The target was a hybrid cluster protein-associated redox disulfide domain protein from Eubacteriales, with the sequence: MLTKEMTVGQVLRQYPQTVQVFLELGMHCLGCPSSTMESLEGAALTHGKKPDELIAKLNKAITTV

The starting binder was a nanobody (VHH) with the sequence: EVQLLESGGGEVQPGGSLRLSCAASGFTVSDSDMHWYRQAPGKQREWVSTIRDSGTIRYASSVKGRFTISRDNAKNTLYLQMSSLRAEDTAVYYCAKFDYDDDDSGLDVYWGQGTLVTVKP

Predicted starting complex, target first:
């Protein structure tokens, strides 16, 4: 179960299919530690999105593969 | 330094086959989680397949049964064997290496330059 405290990197490690969700959010530097160490909450807020919306999109990507 | 170089792309008829290669340097392919992604014109990059350092393999549902990921440790090369190709498989295919630090606090993703696969309608 994803939590808002998990990092982008932790989610990508477990679920490589989630990459497009982060690209759609606007995270184009997925090869950068500064991006992947960011919490899901932080990544959403940095890109002007609600954390719950990001988590819902991530869960959908995980379940539809 | 980590480098990934894809090759093997080209033009193919529907139902055809291609084998993509990803020559790796600067690291050992079998010690890493390795992935294939693809990006069709006008779309976001999407996941295709993963082979973990453990040997565990997963595929996106759209390619399962048609594509096979593998690696050759002697050549330090990742492969994607594609068969029963369809027009919707047309894309630039990228290999990727996930690089974890020791405590899993961060993740680096290394991308190759990509190789174009065109399946003629």
């Amino acid at each position: 179960m994803l939590t808002k405290e998990m990092t982008v990197g932790q989610v990508l490690r477990q679920y490589p299919q989630t990459v497009q969700v982060f690209l759609e959010l606007g995270m184009h530097c997925l090869g950068c530690p500064s991006s992947t160490m960011e919490s899901l909450e932080g990544a959403a807020l940095t890109h002007g999105k609600k954390p719950d919306e990001l988590i819902a999109k991530l869960n959908k990507a995980i379940t539809t593969v | 330094e980590v480098q990934l170089l894809e090759s093997g792309g080209g033009e193919v008829q529907p139902g055809g086959s291609l084998r993509l290669s990803c020559a790796a340097s600067g690291f050992t392919v079998s010690d890493s989680d390795m992935h294939w992604y693809r990006q069709a014109p006008g779309k976001q990059r999407e996941w295709v397949s993963t082979i973990r350092d453990s040997g565990t393999i997963r595929y996106a549902s759209s390619v399962k049964g048609r594509f096979t990921i593998s690696r050759d440790n002697a050549k330090n090369t990742l492969y994607l064997q594609m068969s029963s190709l369809r027009a919707e498989d047309t894309a630039v295919y990228y290999c990727a290496k996930f690089d974890y630090d020791d405590d899993d606090s961060g993740l680096d993703v290394y991308w190759g330059q990509g190789t174009l696969v065109t399946v003629k309608p």

Residues are numbered sequentially along each chain, not by an antibody convention. Every statement about binding rests on a calculated assessment of a predicted interface, so neither structures nor outcomes were measured.

The site centred on a largely helical stretch of the target, from Gly9 to Glu24, and a second segment running from the loop at Leu30 to Met37. The nanobody's His35 (CDR1), Tyr37 and Trp47 (framework), and Phe98 (CDR3) gathered around target Pro16. CDR2 supplied hydrogen bonds nearby, while CDR3 reached across both segments. Each variant was compared with the parent sequence, meaning the best design up to that point.

The first variant changed leucine 107 to asparagine. This CDR3 leucine lay against target Gly9, Leu12 and Thr36, and its backbone formed a hydrogen bond to Thr36. The variant ranked far lower and was set aside. It could not be placed reliably on the target, so its contacts were unknown, but a polar amide is probably a poor replacement for a hydrocarbon side chain on this largely nonpolar patch.

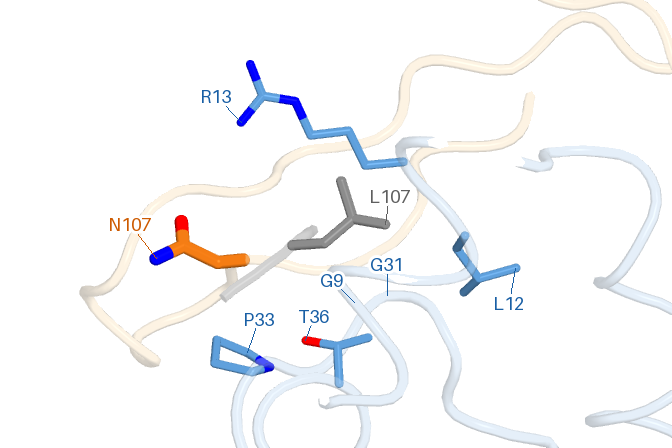
Leucine 107 to asparagine, overlaid on the parent's pose near target Gly9, Leu12 and Thr36, with the old side chain gray, the new one orange and target residues blue. Only one of the repeated predictions is pictured each time, with dashes for its possible hydrogen bonds; the discussion ignores those that don't recur across predictions.

The next variant combined histidine 35 to isoleucine with arginine 58 to methionine. His35 rested on target Pro16, and Arg58, in CDR2, was hydrogen-bonded to target Gln17. Predicted binding was reduced, and no dependable model of the complex emerged. Methionine cannot donate arginine's hydrogen bond, and branched isoleucine may fit the proline less well than a flat ring, but either substitution could have caused the loss.

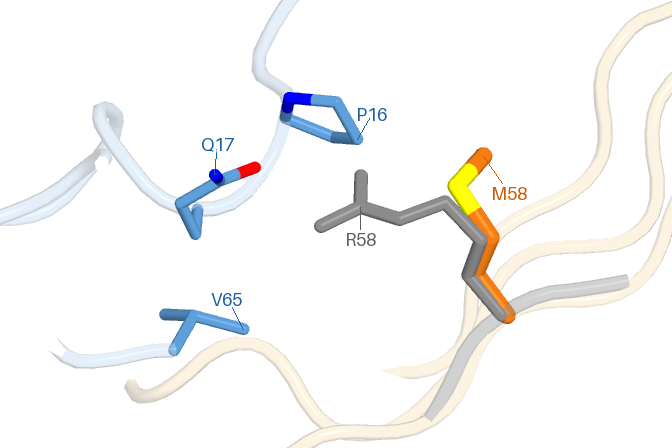
Arginine 58 to methionine, overlaid on the parent's pose beside target Pro16, Gln17 and Val65.

Tyrosine 59 to phenylalanine removed the hydroxyl from a CDR2 residue that only grazed target Val65. The substitution was predicted to be harmless, though it was not carried forward. Phe59 made no persistent contact with the target, suggesting that the hydroxyl mattered little at this peripheral position.

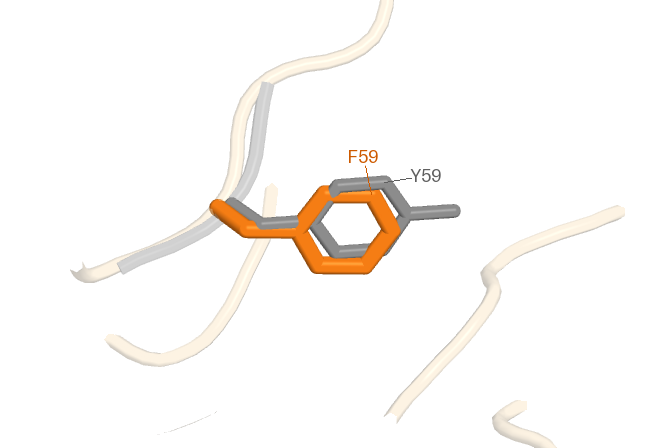
Tyrosine 59 to phenylalanine, with no target residue close enough to be drawn.

In CDR3, valine 109 to isoleucine enlarged a side chain that sat against the target loop at Leu30 and Gly31. This variant ranked higher and became the parent sequence. Ile109 touched Leu30 and acquired no new partner, so the contacts alone did not explain the gain. Its extra carbon may have given a closer hydrophobic fit while preserving valine's branched shape.

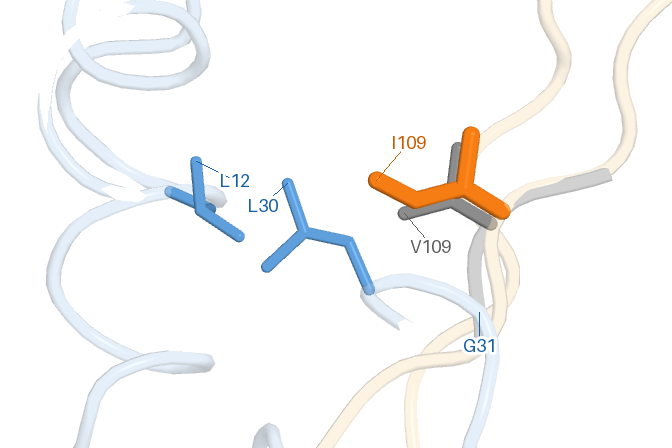
Valine 109 to isoleucine, beside target Leu12, Leu30 and Gly31.

Aspartate 104 to serine was then paired with leucine 107 to asparagine. In the parent's CDR3, Asp104 formed a salt bridge with target Arg13, while Leu107 touched target Gly9, Leu12 and Arg13 and kept its backbone bond to Thr36. The variant was expected to be a far weaker binder, and its position on the target was uncertain. Asn107 had already been very unfavorable alone and could account for this result, leaving the effect of Ser104 unresolved.

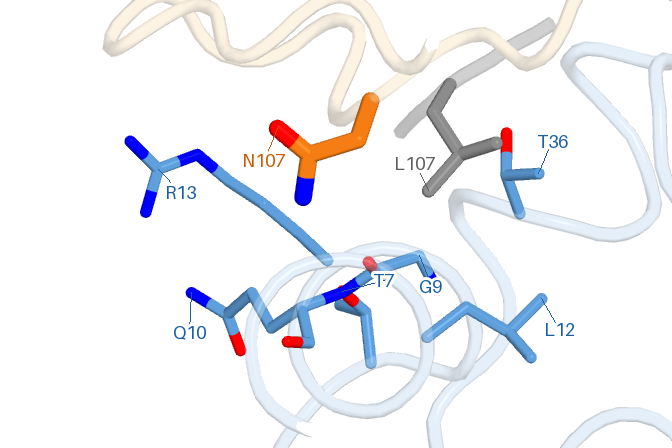
Leucine 107 to asparagine, among target Gly9, Leu12, Arg13 and Thr36.

Phenylalanine 98 to valine replaced the ring that lay on target Leu12 and Pro16 with a small branched group. Predicted binding was greatly reduced. No trustworthy bound arrangement was found, but since valine is also hydrophobic, the position seemed to need the ring's size or shape as well as its nonpolar character.

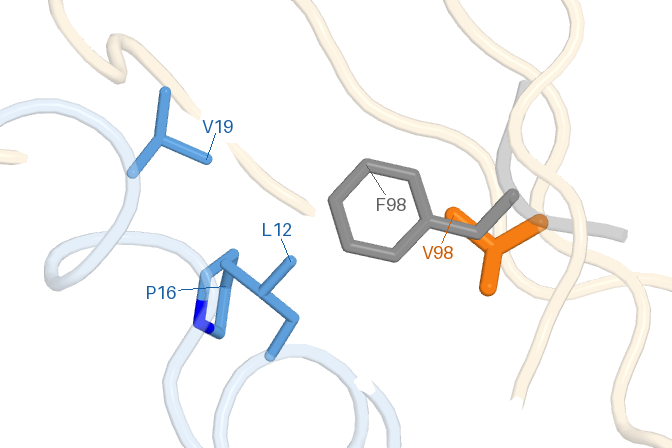
Phenylalanine 98 to valine, facing target Leu12, Pro16 and Val19.

Another variant altered the same contact with target Leu12 and Pro16 by changing phenylalanine 98 to arginine. It was predicted to bind far worse, again without a well-defined complex. Arginine has the reach that valine lacks, but its charged tip would probably be costly to bury against these nonpolar residues.

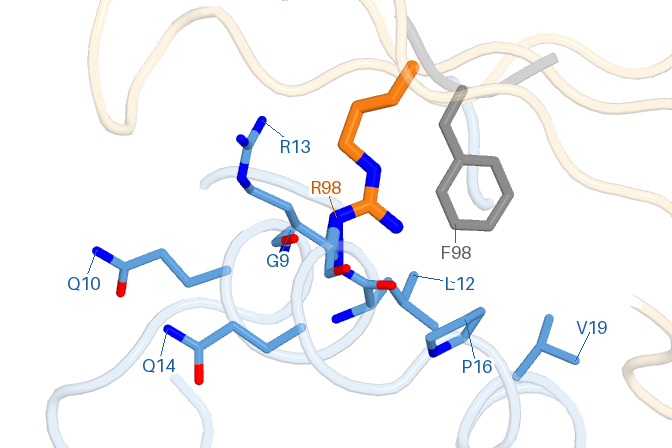
Phenylalanine 98 to arginine, near target Leu12, Arg13, Pro16 and Val19.

Arginine 52 to tryptophan changed a CDR2 residue that was hydrogen-bonded to the backbone of target Arg13 and Gln14. The variant ranked lower. Trp52 leaned on target Pro16 and made neither bond. Arginine's flexible side chain and guanidinium group are well suited to backbone carbonyls, and the new packing apparently did not compensate for their loss.

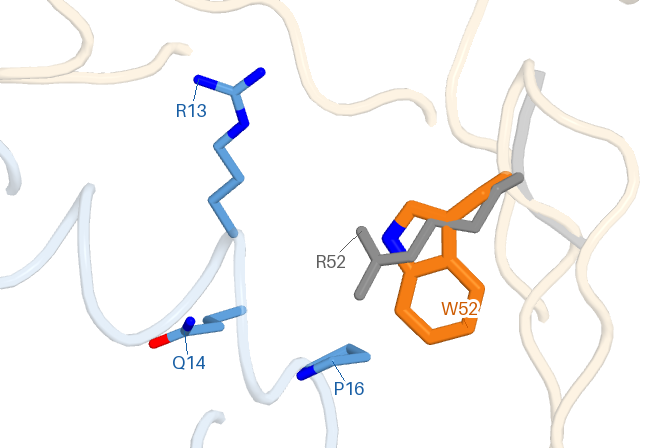
Arginine 52 to tryptophan, beside target Arg13, Gln14 and Pro16.

Serine 105 to glycine removed the side chain of a CDR3 residue whose backbone bonded to target Thr7. Predicted binding was essentially unchanged, and the parent sequence was retained. Gly105 kept the hydrogen bond, which needs no side chain and may explain the tolerance. Elsewhere, the salt bridge to target Arg13 passed from binder Asp104 to Asp102, binder Tyr100 gained contact with target Gly9 and Gln10, and Trp47 lost contact with target Val65.

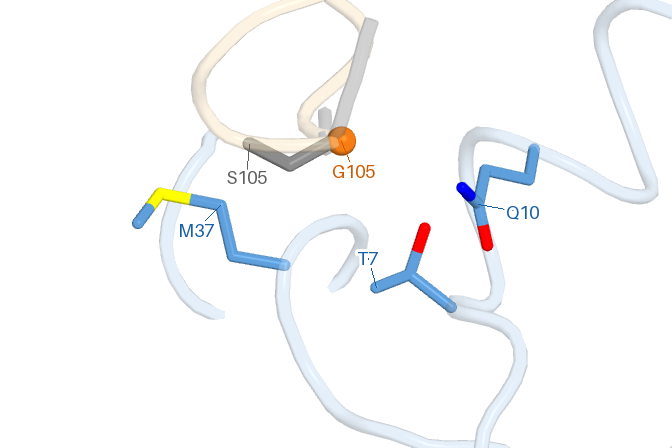
Serine 105 to glycine, near target Thr7, Gln10 and Met37.

Tyrosine 100 to glutamate and leucine 107 to aspartate were made together in CDR3. Both original residues touched target Arg13, and the leucine also covered target Gly9 and Leu12. The pair was predicted to be very harmful, and the nanobody could not be positioned with confidence. Acids might seem natural partners for an arginine, but lost packing and the cost of stripping water from carboxylates probably outweighed any attraction. The share due to each substitution was unknown.

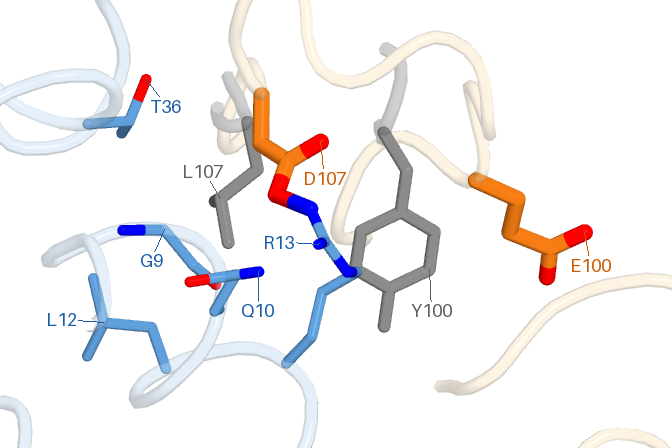
Tyrosine 100 to glutamate and leucine 107 to aspartate, around target Gly9, Leu12 and Arg13.

Aspartate 108 to asparagine neutralized a CDR3 residue that lightly brushed target Gly31, Cys32 and Pro33. The variant ranked about level with the parent sequence and was not kept. Asn108 settled against target Pro33, and the negative charge appeared to matter little either way.

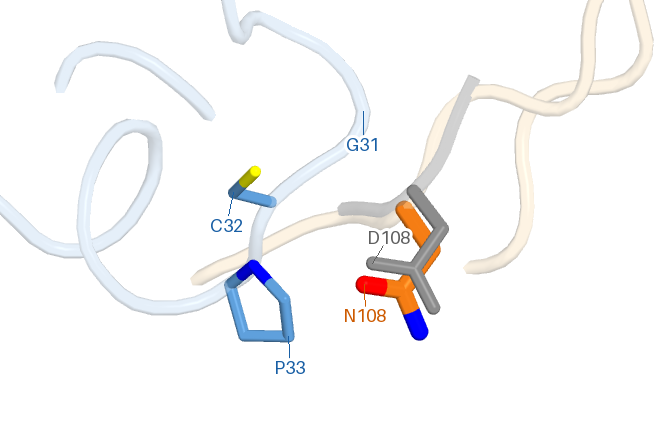
Aspartate 108 to asparagine, beside target Gly31, Cys32 and Pro33.

Phenylalanine 98 to tryptophan was combined with aspartate 104 to serine. The phenylalanine had contacted target Leu12 and Pro16, and the aspartate had paired with target Arg13. This variant ranked far lower. Trp98 formed a hydrogen bond to the backbone of target Leu12 and touched Pro16 and Val19, whereas Ser104 had no lasting partner. The larger ring may have strained the fit, or the missing salt bridge may have mattered; neither substitution was tested alone.

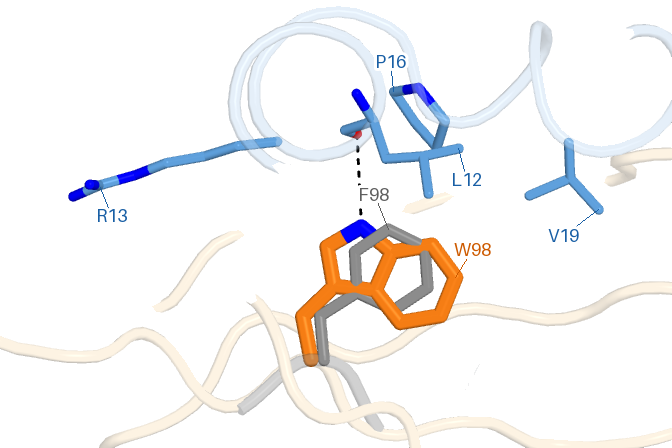
Phenylalanine 98 to tryptophan, facing target Leu12, Arg13, Pro16 and Val19.

Aspartate 104 to threonine was combined with glycine 106 to serine. Asp104 held the salt bridge to target Arg13, while Gly106, also in CDR3, made only glancing contact with target Gly9, Thr36 and Met37. Predicted binding was improved, and both substitutions entered the parent sequence. Thr104 now lay against target Met37, and Ser106 against target Pro33 and Met37. Binder Asp102 took over the salt bridge and Tyr100 reached target Gly9 and Gln10, although Phe98 lost contact with target Leu12. The same shifts of Asp102 and Tyr100 had brought no gain in the Gly105 variant, so the new packing around Met37 was the likelier cause, with the credit belonging to the pair.

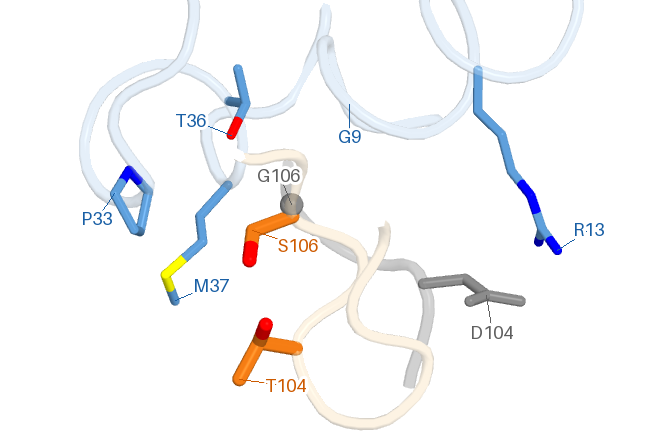
Aspartate 104 to threonine and glycine 106 to serine, near target Arg13, Pro33 and Met37.

Aspartate 108 to lysine reversed the charge of a residue that now rested on target Pro33. The variant was predicted to bind better and became the parent sequence. Lys108 still touched Pro33, while Phe98 gained contact with target Arg13 and Thr104 parted from target Met37. The lysine formed no salt bridge, and the contacts offered no clear explanation. Since asparagine had made no difference in an earlier parent, lysine's length or positive charge may have mattered more than removal of the acid.

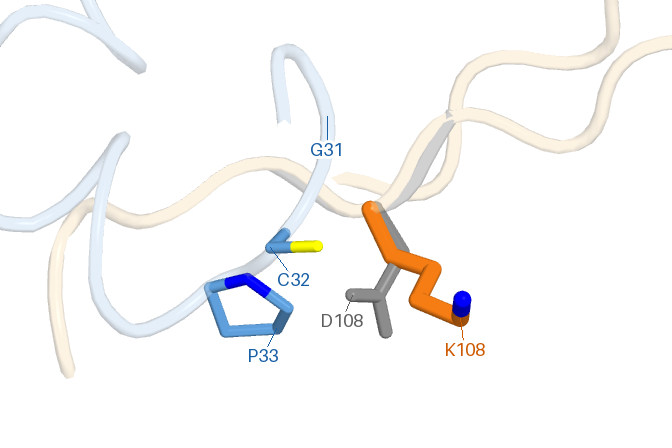
Aspartate 108 to lysine, beside target Gly31, Cys32 and Pro33.

Serine 106 to tyrosine placed a large ring where a small side chain had met target Pro33 and Met37. The result was expected to be a weaker binder. Tyr106 kept those contacts, added target Cys32 and hydrogen-bonded to the backbone of target Gly31. Ile109 regained target Leu30, and Phe98 shifted from target Arg13 to Leu12. However, Ser105 lost its bond to target Thr7, and framework Gln44 lost contact with target Leu23. Accommodating the ring probably disturbed the wider interface more than the local gains repaid.

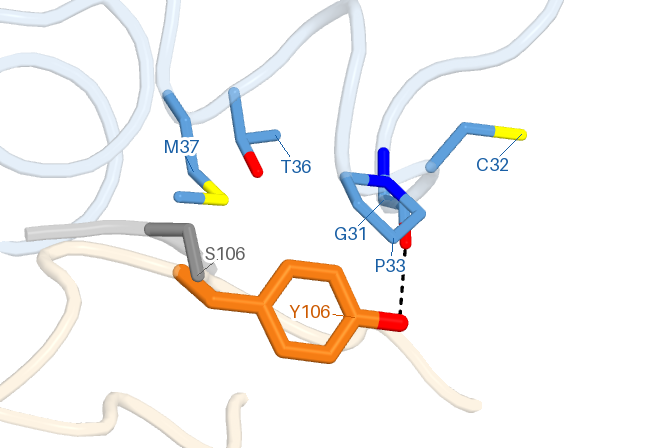
Serine 106 to tyrosine, among target Gly31, Cys32, Pro33 and Met37.

Threonine 50 to leucine enlarged a CDR2 residue that only just reached target Pro16. Predicted binding was sharply reduced, and no reliable placement was obtained. With several binder rings already surrounding that proline, there may have been no room for a leucine.

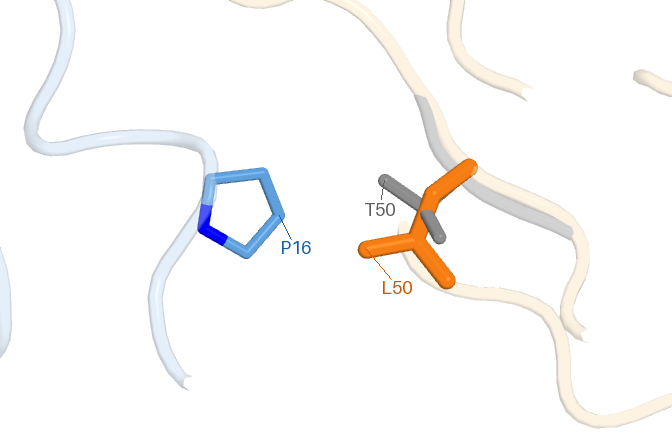
Threonine 50 to leucine, overlaid on the parent's pose beside target Pro16.

The best design overall carried aspartate 104 to threonine, glycine 106 to serine, aspartate 108 to lysine and valine 109 to isoleucine, all in CDR3. It ranked far higher than the starting nanobody, and its interface was predicted with confidence.

Its sequence was: EVQLLESGGGEVQPGGSLRLSCAASGFTVSDSDMHWYRQAPGKQREWVSTIRDSGTIRYASSVKGRFTISRDNAKNTLYLQMSSLRAEDTAVYYCAKFDYDDDTSSLKIYWGQGTLVTVKP

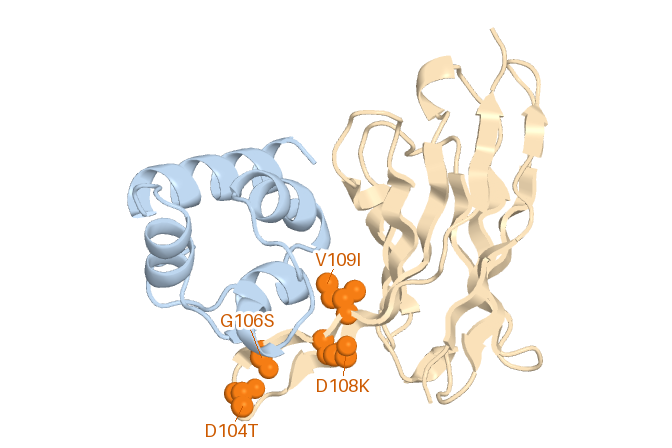
The whole final complex, with the target pale blue, the binder pale orange and the side chains that differ from the start as orange spheres.

Against this target, the predictions favored a closely fitted nonpolar core, with phenylalanine at binder position 98 against target Pro16 and leucine at 107 against target Gly9, Leu12 and Thr36. Binder His35, Tyr37 and Trp47 completed the enclosure of the proline, and Tyr100 covered target Arg13, though none was varied alone. Hydrogen-bond donors bordered this core: Arg52 for the backbone of target Arg13 and Gln14 and, less certainly, Arg58 for target Gln17.

Near the target segment from Leu30 to Met37, the predictions favored the small hydroxyl-bearing pair Thr104 and Ser106, lysine at 108, and isoleucine at 109, which in the best design touched target Gly31 and bonded to it backbone to backbone. They argued against polar or acidic residues at 107, a small or charged residue at 98, and bulky replacements such as leucine at 50, tryptophan at 52 or tyrosine at 106, even where these made new contacts.